# Nanobody mutations against a Microbulbifer DUF6795 domain-containing protein

The target is a DUF6795 domain-containing protein from Microbulbifer.

Target sequence: MAFLNPLKACTFSEMKIRLTLNGEPAAGAKVIRTIDWKDEQVDFFTSDEDGNIDLPAKFESSFTQALPVEFISSQSINVEYKNNNYLIWIYAKRNPGENSEMNGNPINLTCELSDEPKTERKFKSAVKTSCKFI

Starting nanobody, numbered sequentially along the chain like the target: QVQLVETGGGLVQAGGSLRLSCATSGFTYSYFRMGWYRQAPGKERELVASIGMVGNTRYADSVKGRFTISRDNAKNTISLEMNSLKPDDTAVYYCNIKLVTVSREDNWGQGTQVTVSS

Predicted complex (target, then binder):
């Protein structure tokens, strides 16, 4: 368990994702993560032979620079695979704590790329995702 | 192809108001931020205001409290309400959309002139 550092905010918690297209592993898919807190940050990842990918946590060292601004980290995940673009995740993270997206739990997802993203409203902030939580 | 069409520019006296609108089309469901930039003659293009997917806004210090950006996702438009205009606000205003693609393409409108007379 990491000690909370008041000078750091978790803008994106680690997510482990398995990608499929029509039930088959989406191997070699290009994953585009966008995080928008203060500034835009874009990262690129590639899924493995089984369609698996690990999106590591992201932290920012700017705890005091946002006064009086509320913490809101906008997150999106897009997948480019076989010349198509799929949106799999949009979320507004309003708590700078690690894993706060899932009430402190690790985030493990399966995402079938042919599924349409759905708005899920049972969380404090609406999430739009085509993924299922494991 | 992405298309951005700005409207609402014009000539206005200092202290007046204008409302800019940007109609957007021709892109897939993959954007994360839209905004307004401006460029005065001989100067670099600068951010005026932007709005993200979840409605989070940013403003240049010079326009805070005077300008308001808003978005209508159903109409695929963004607007900039400009109040208490100053001669220093004179510029060409450009609409911009940042798409989430591997190519990282920036997409710009043709611009609309705003002129604020003293």
């Amino acid at each position: 368990m990491a000690f909370l550092n008041p000078l750091k905010a978790c803008t994106f918690s680690e997510m482990k994702i398995r990608l499929t297209l029509n039930g088959e592993p989406a191997a070699g898919a290009k994953v585009i993560r966008t995080i928008d807190w203060k500034d835009e940050q874009v990262d690129f990842f590639t899924s493995d032979e089984d369609g698996n990918i690990d999106l590591p946590a992201k932290f920012e060292s700017s705890f005091t620079q946002a006064l009086p601004v509320e913490f809101i980290s906008s997150q999106s995940i897009n997948v480019e695979y076989k010349n198509n673009n799929y949106l799999i995740w949009i979320y507004a993270k309003r708590n700078p704590g690690e894993n706060s997206e899932m009430n402190g739990n690790p985030i493990n997802l399966t995402c079938e790329l042919s599924d349409e993203p759905k708005t899920e409203r049972k969380f404090k902030s609406a999430v739009k995702t085509s993924c299922k939580f494991i | 192809q992405v298309q951005l069409v700005e409207t609402g520019g014009g000539l206005v006296q200092a202290g007046g108001s204008l409302r800019l609108s940007c109609a957007t089309s021709g892109f897939t469901y993959s954007y994360f931020r839209m905004g307004w930039y401006r460029q005065a003659p001989g100067k670099e293009r600068e951010l005026v205001a932007s709005i993200g997917m979840v409605g989070n806004t940013r403003y240049a210090d010079s326009v805070k409290g005077r300008f308001t950006i808003s978005r209508d996702n159903a109409k695929n438009t963004i607007s900039l309400e400009m109040n208490s205009l100053k001669p220093d606000d004179t510029a060409v205003y450009y609409c911009n959309i940042k798409l989430v693609t591997v190519s990282r393409e920036d997409n710009w409108g043709q611009g609309t002139q705003v002129t604020v007379s003293s």

Every structure and binding outcome here comes from a model, and none is measured.

## Serine 30 to leucine

With this CDR1 mutation, predicted binding is essentially unaffected. The model cannot place the nanobody reliably with either residue, so there are no contacts to compare. The starting design remains the reference.

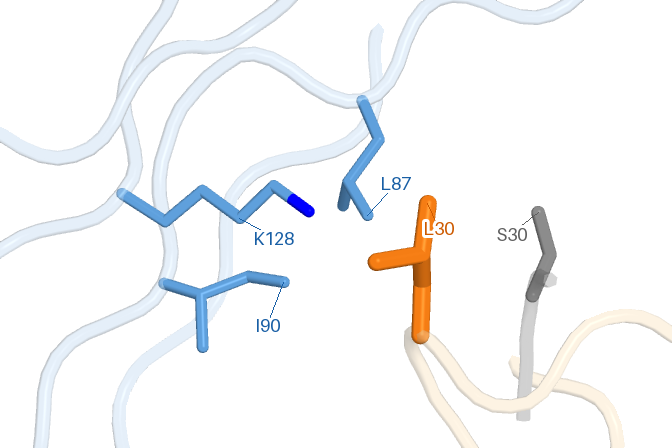
Serine 30 to leucine near target Leu87, Ile90 and Lys128, with the old side chain gray, the new one orange and target residues blue. The close-ups each come from a single predicted structure, whose polar contacts are dashed; only those that persist from model to model count as bonds in the text.

## Tyrosine 29 to phenylalanine, phenylalanine 32 to tyrosine, asparagine 56 to lysine, valine 100 to proline

Per the model, binding after these four mutations moves sharply upward, and a defined pose appears. In CDR3, Pro100 rests against target Asn78 and makes a backbone hydrogen bond to target Asn85. In CDR2, Lys56 lies against target Trp37. In CDR1, Tyr32 grazes target Asn78 and Leu87, while Phe29 finds no lasting partner.

Proline restricts the backbone and may help shape CDR3, but no single mutation can take the credit. All four enter the reference.

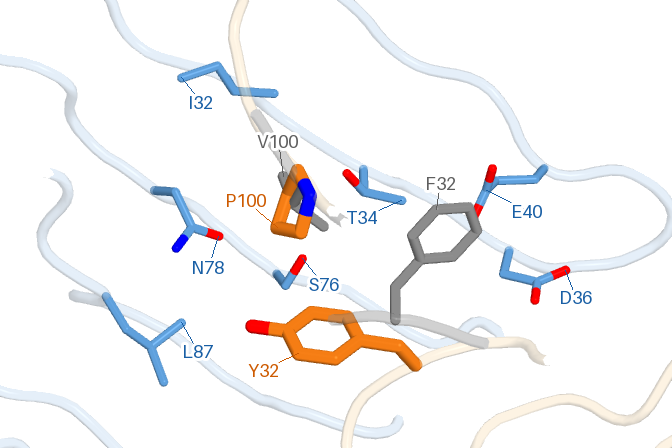
Valine 100 to proline and phenylalanine 32 to tyrosine, with target Ile32, Asn78 and Leu87.

## Tyrosine 31 to aspartate, valine 54 to phenylalanine, valine 102 to leucine

The predicted verdict on this trio is a gain. Like the tyrosine, Asp31 sits against target Leu87, Ile90 and Lys128, but it turns a hydrogen bond with that lysine into a salt bridge. Val54 touches target Ile72, whereas the larger Phe54 spreads over target Ser74, Ile90, Tyr91 and Ala92. Leu102 meets target Asn85, giving up the valine's packing on target Lys30, Ile32 and Glu80 and its backbone bond to Glu80.

The pose also shifts: binder Arg33 pairs with target Glu40 and binder Arg58 reaches target Asp39, while Lys56 and Pro100 lose their earlier packing. Charge pairing and broader aromatic contact may both contribute. This mutant becomes the reference.

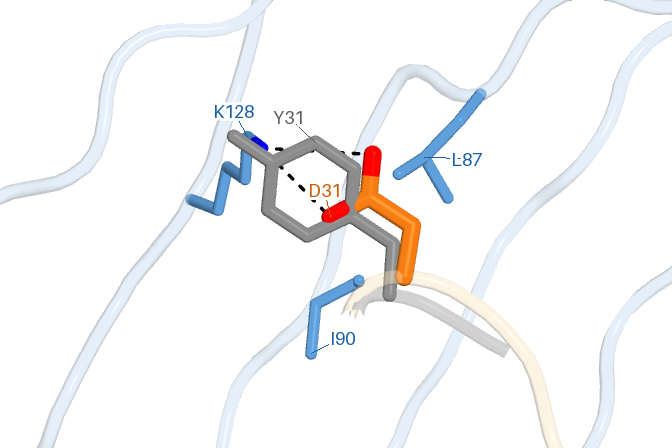
Tyrosine 31 to aspartate, with target Leu87, Ile90 and Lys128.

## Methionine 53 to glutamate

The modelled interface after this CDR2 mutation is plausibly more stable. Met53 only brushes target Gln75, Ser76 and Ile90, and Glu53 brushes the last two. Elsewhere, binder Tyr32 gains a hydrogen bond to target Asn85, and binder Arg33 leaves target Thr34. These small changes do not clearly explain the gain. Glu53 is carried forward.

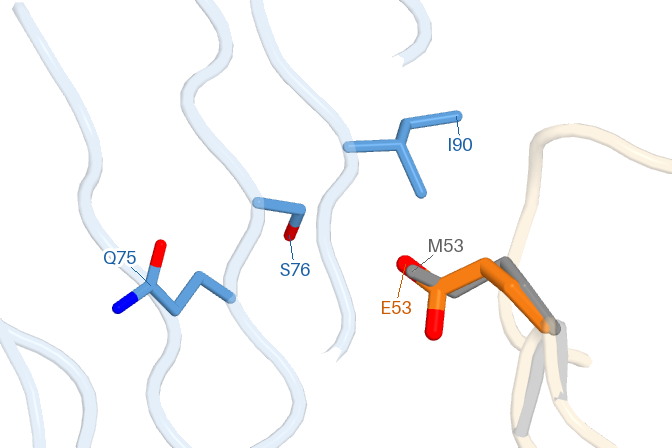
Methionine 53 to glutamate, with target Gln75, Ser76 and Ile90.

## Tyrosine 32 to aspartate, phenylalanine 54 to asparagine, lysine 98 to asparagine

With these three mutations, predicted binding suffers badly, and no reliable pose remains. In the reference, Tyr32 hydrogen-bonds to target Asn85, Phe54 covers target Ile90, Tyr91 and Ala92, and Lys98 in CDR3 forms a salt bridge with target Glu40. Removing two rings and a positive charge puts all of these at risk, though the blame cannot be divided. The reference stands.

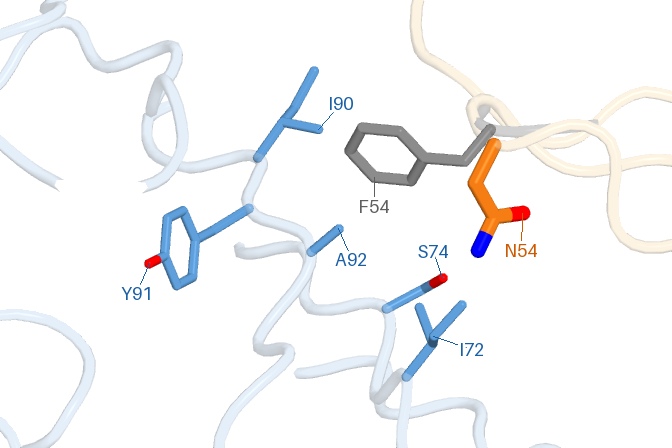
Phenylalanine 54 to asparagine, overlaid on the reference pose, with target Ile90, Tyr91 and Ala92.

## Phenylalanine 29 to valine, phenylalanine 54 to alanine, leucine 102 to valine, arginine 104 to glycine

Relative to the reference, computed binding for this mutant drops steeply. Ala54 reaches only target Ala92, losing Ile90 and Tyr91. Positions 29 and 104 have no lasting contact before or after. Val102 recovers its packing on target Lys30, Ile32 and Glu80 and its backbone bond, and binder Pro100 regains target Asn78 and Asn85.

Against those additions, binder Asp31, Tyr32 and Arg58 each lose contact. The missing ring is a plausible cause, although this mutant does not isolate it. Nothing is kept.

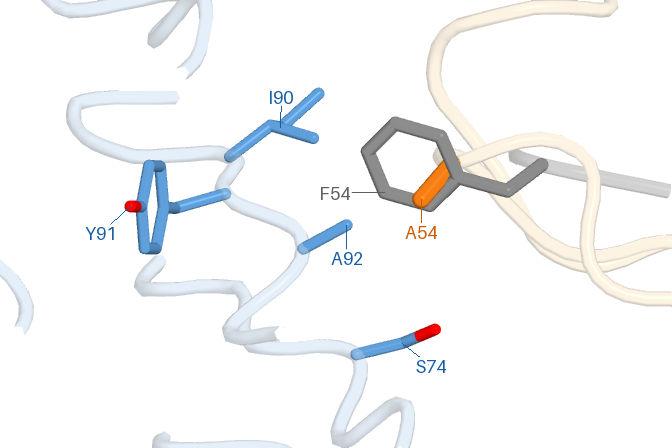
Phenylalanine 54 to alanine, with target Ser74, Ile90, Tyr91 and Ala92.

## Aspartate 31 to arginine

This charge reversal is judged a large predicted loss. Asp31 pairs with target Lys128. Arg31 keeps contact with target Ile90 but leaves Leu87 and Lys128, forming a salt bridge with target Glu116 and a hydrogen bond to the backbone of target Pro117. Binder Tyr32 and Pro100 also lose target Asn85 and Phe44, respectively.

A short acid seems to suit the spot beside the target's lysine, and a salt bridge elsewhere does not compensate. Asp31 stays.

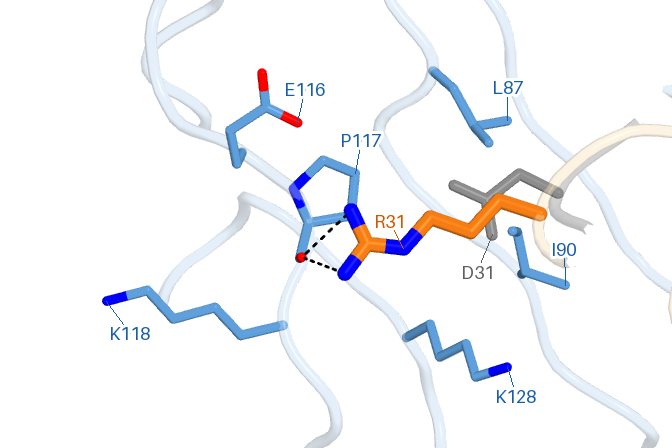
Aspartate 31 to arginine, with target Glu116, Pro117 and Lys128.

## Lysine 98 to leucine, leucine 99 to valine, proline 100 to glutamine

After these CDR3 mutations, the modelled interface is plausibly much less stable. Leu98 cannot form the lysine's salt bridge and merely skims target Glu40. The shorter Val99 no longer reaches target Asn78. Gln100 hydrogen-bonds to target Glu40 and touches Val42, but gives up the proline's packing on target Phe44. Lost charge, reach and rigidity could each matter. The reference is unchanged.

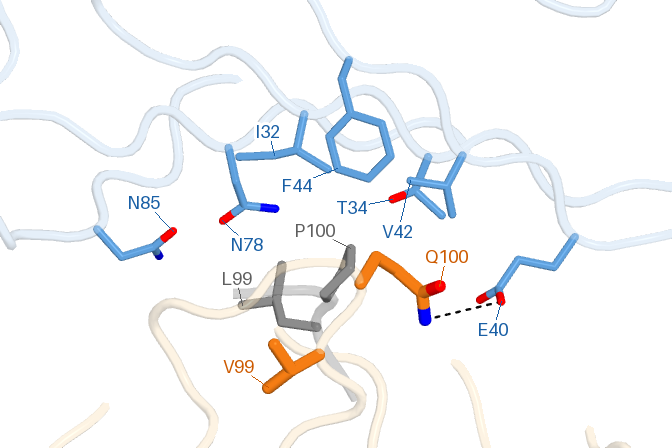
Proline 100 to glutamine and leucine 99 to valine, with target Glu40, Val42, Phe44 and Asn78.

## Phenylalanine 54 to valine

With this reversion alone, predicted binding suffers greatly. Phe54 covers target Ile90, Tyr91 and Ala92, while Val54 only grazes target Ser74. Binder Arg33 regains target Thr34, to little avail. Valine is hydrophobic too, so the patch apparently needs the size and reach of the ring. Phe54 is retained.

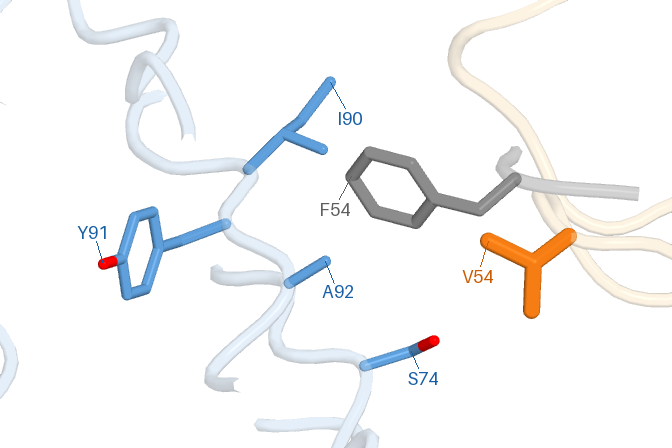
Phenylalanine 54 to valine, with target Ser74, Ile90, Tyr91 and Ala92.

## Lysine 56 to isoleucine

Per the model, binding after this mutation moves far downward. Lys56 donates a hydrogen bond to the backbone of target Trp37, which an isoleucine side chain cannot do. Ile56 settles on target Ile72 and the pose shifts. Binder Phe54 picks up target Ala126 and Val127, but binder Asp31, Tyr32 and Arg33 lose their contacts with target Lys128, Asn85 and Glu40.

The lysine's amino group probably helps hold the nanobody in register. Lys56 stays.

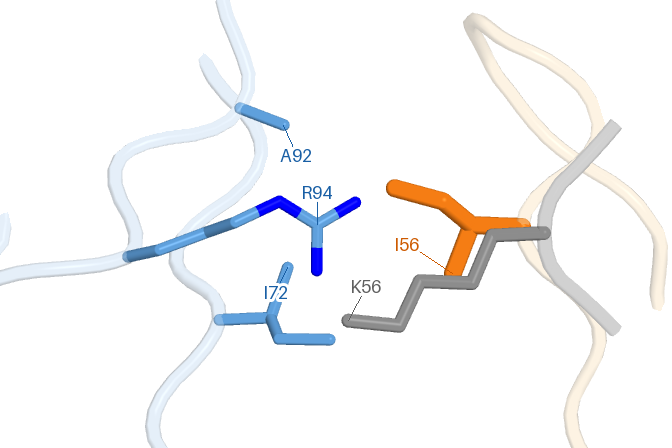
Lysine 56 to isoleucine, with target Ile72, Ala92 and Arg94.

## Arginine 104 to phenylalanine

The computed verdict on this CDR3 mutation is a gain. Arg104 has no consistent partner, whereas Phe104 lies against target Asn85. Binder Pro100 adds target Val42, and the backbones of binder Leu102 and Ser103 hydrogen-bond to target Glu80, although binder Thr101 loses its packing there.

A flat ring can rest against an amide, and this may seat the neighboring loop more closely. Phe104 joins the reference.

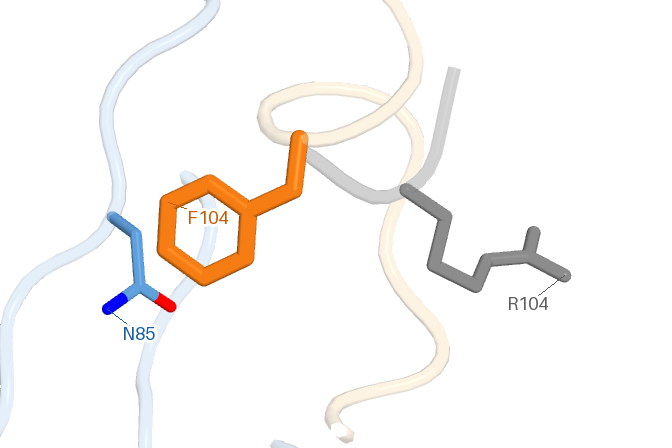
Arginine 104 to phenylalanine, with target Asn85.

## Leucine 102 to glycine

The predicted interface with glycine here is plausibly far less stable. Leu102 bonds to target Glu80 through its backbone, and Gly102 holds no contact. Despite some new packing nearby, binder Tyr32, Glu53 and Leu99 lose target Asn85, Ser76 and Asn78, respectively.

Because the leucine's own contact uses only backbone, the likelier cause is glycine's flexibility loosening CDR3. The reference keeps Leu102.

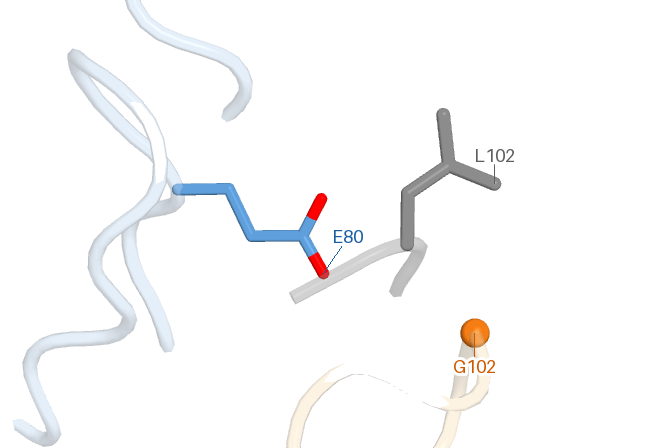
Leucine 102 to glycine, with target Glu80.

## Phenylalanine 54 to asparagine

With this mutation on its own, modelled binding suffers severely. Asn54 hydrogen-bonds to target Ser74 but abandons the ring's packing on target Ser74, Ile90, Tyr91 and Ala92. Binder Tyr32 and Glu53 lose their hydrogen bonds too. As with alanine and valine, a smaller side chain seems unable to cover the patch, even with a polar bond in exchange. Phe54 remains.

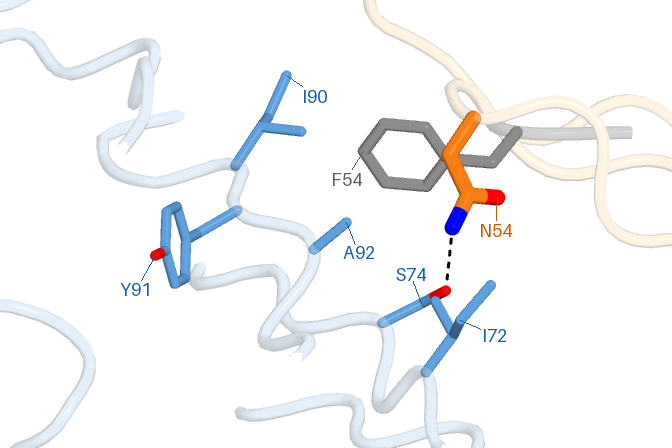
Phenylalanine 54 to asparagine, with target Ser74, Ile90, Tyr91 and Ala92.

## Proline 100 to serine

Relative to the reference, predicted binding falls sharply. Pro100 nestles against target Ile32, Val42 and Phe44, which Ser100 only skims. The hydrogen bonds from binder Tyr32 to target Asn85 and from binder Leu102 to target Glu80 also disappear. Proline probably supplies both a nonpolar surface for this hydrophobic cluster and a fixed loop shape. It stays in the reference.

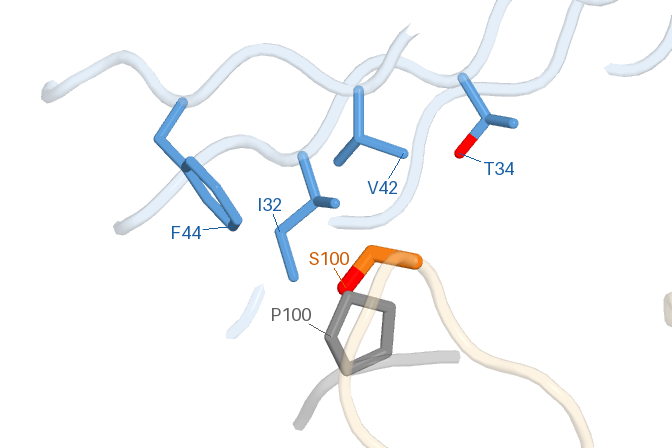
Proline 100 to serine, with target Ile32, Val42 and Phe44.

## Aspartate 31 to asparagine, arginine 33 to methionine, glutamate 53 to aspartate, lysine 56 to threonine

The model's verdict on these four mutations is a large loss, with no dependable pose. In the reference, Asp31 pairs with target Lys128, Arg33 with target Asp36 and Glu40, and Lys56 with target Asp36. Their neutral replacements cannot make salt bridges, and Asp53 may be too short for the glutamate's hydrogen bond to target Ser76. The result suggests that these charges matter collectively. None of the mutations is kept.

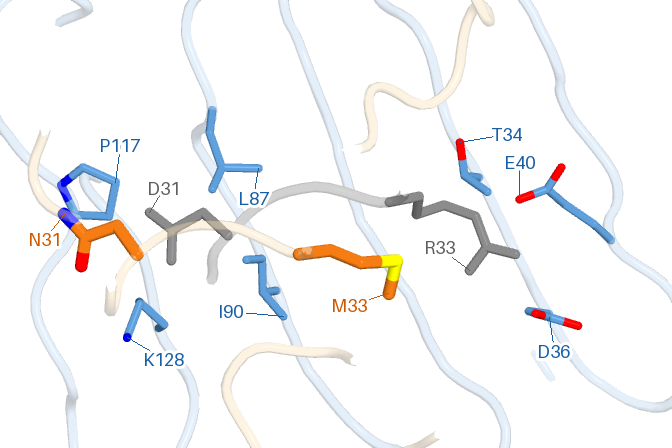
Aspartate 31 to asparagine and arginine 33 to methionine, with target Asp36, Glu40 and Lys128.

## Proline 100 to glycine, threonine 101 to glycine, serine 103 to asparagine, phenylalanine 104 to arginine

The modelled interface after these CDR3 mutations is plausibly less stable. Of the proline's partners, Gly100 brushes only target Val42. Gly101 and Asn103 lose the hydrogen bonds to target Glu80, and Arg104 leaves target Asn85.

Binder Leu102 moves onto target Ile32 and Phe44, partly replacing the proline, which may explain why the decline is milder than with Ser100. The reference holds.

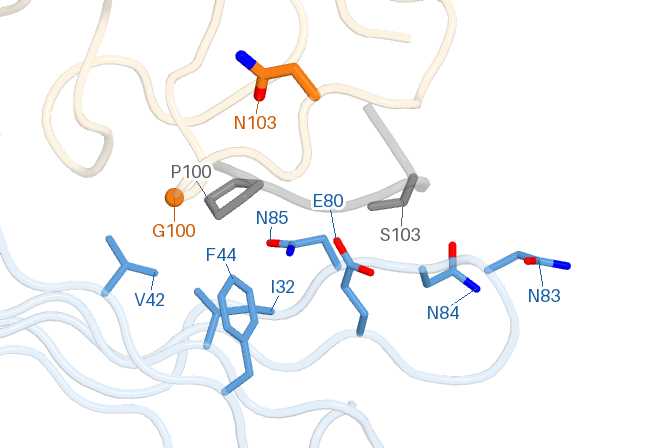
Proline 100 to glycine and serine 103 to asparagine, with target Ile32, Val42, Phe44 and Glu80.

## Aspartate 31 to glutamine, tyrosine 32 to threonine, lysine 56 to tryptophan, lysine 98 to tyrosine

With this set, predicted binding suffers heavily, and the model finds no convincing placement. Gln31, Trp56 and Tyr98 lack the charges that pair with target Lys128, Asp36 and Glu40, and Thr32 lacks the tyrosine's reach toward target Asn85. Aromatic bulk appears to be no substitute for charge here, though the individual effects are unresolved. The reference is unchanged.

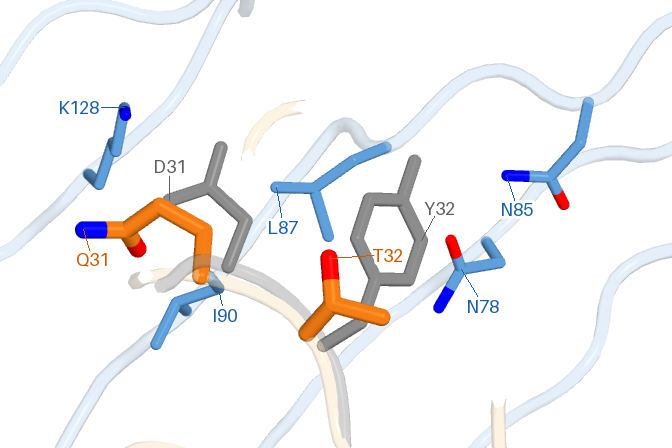
Aspartate 31 to glutamine and tyrosine 32 to threonine, overlaid on the reference pose, with target Asn85 and Lys128.

## Serine 103 to valine

Per the model, binding after this mutation moves upward. Ser103 offers a backbone hydrogen bond to target Glu80, whereas Val103 fits against target Glu80, Asn83 and Asn84. Binder Leu102 also gives up its backbone bond to that glutamate. The added packing seems to outweigh these bonds, even on a polar surface. Val103 enters the reference.

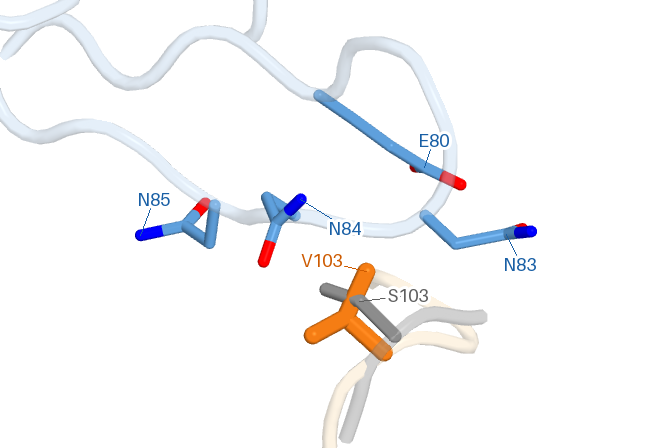
Serine 103 to valine, with target Glu80, Asn83, Asn84 and Asn85.

## The final design

The Val103 mutant is the best design overall, with a confidently modelled interface and much better predicted binding than the start.

Final sequence: QVQLVETGGGLVQAGGSLRLSCATSGFTFSDYRMGWYRQAPGKERELVASIGEFGKTRYADSVKGRFTISRDNAKNTISLEMNSLKPDDTAVYYCNIKLPTLVFEDNWGQGTQVTVSS

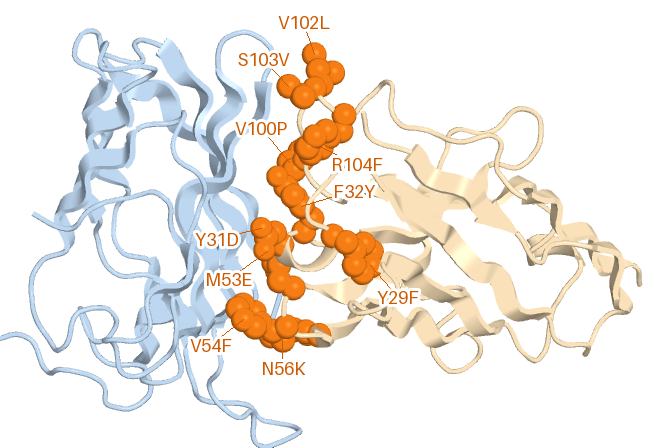
The final complex, with the target pale blue, the binder pale orange and side chains that differ from the start as orange spheres.

## What the predictions favor against this target

The predictions favor nonpolar rings on two target patches: binder Phe54 over Ile90, Tyr91 and Ala92, and binder Pro100 against Ile32, Val42 and Phe44. Single mutations support both.

Around these they favor complementary charge. Binder Asp31 pairs with target Lys128, while binder Arg33, Lys56, Arg58 and Lys98 engage the acidic stretch from target Asp36 to Glu40. Of these positions, only 31 and 56 are tested alone.

In CDR3, they favor Val103 and Phe104 packing along target Glu80 and Asn83 to Asn85. Binder Tyr32, Leu99 and Thr101 add contacts nearby, and glutamate is preferred to methionine at 53, for unclear reasons.

They disfavor small side chains at binder position 54, serine at 100, glycine at 102, a positive charge at 31 and hydrophobic replacement of Lys56. New contacts elsewhere seldom make up for disturbing these positions.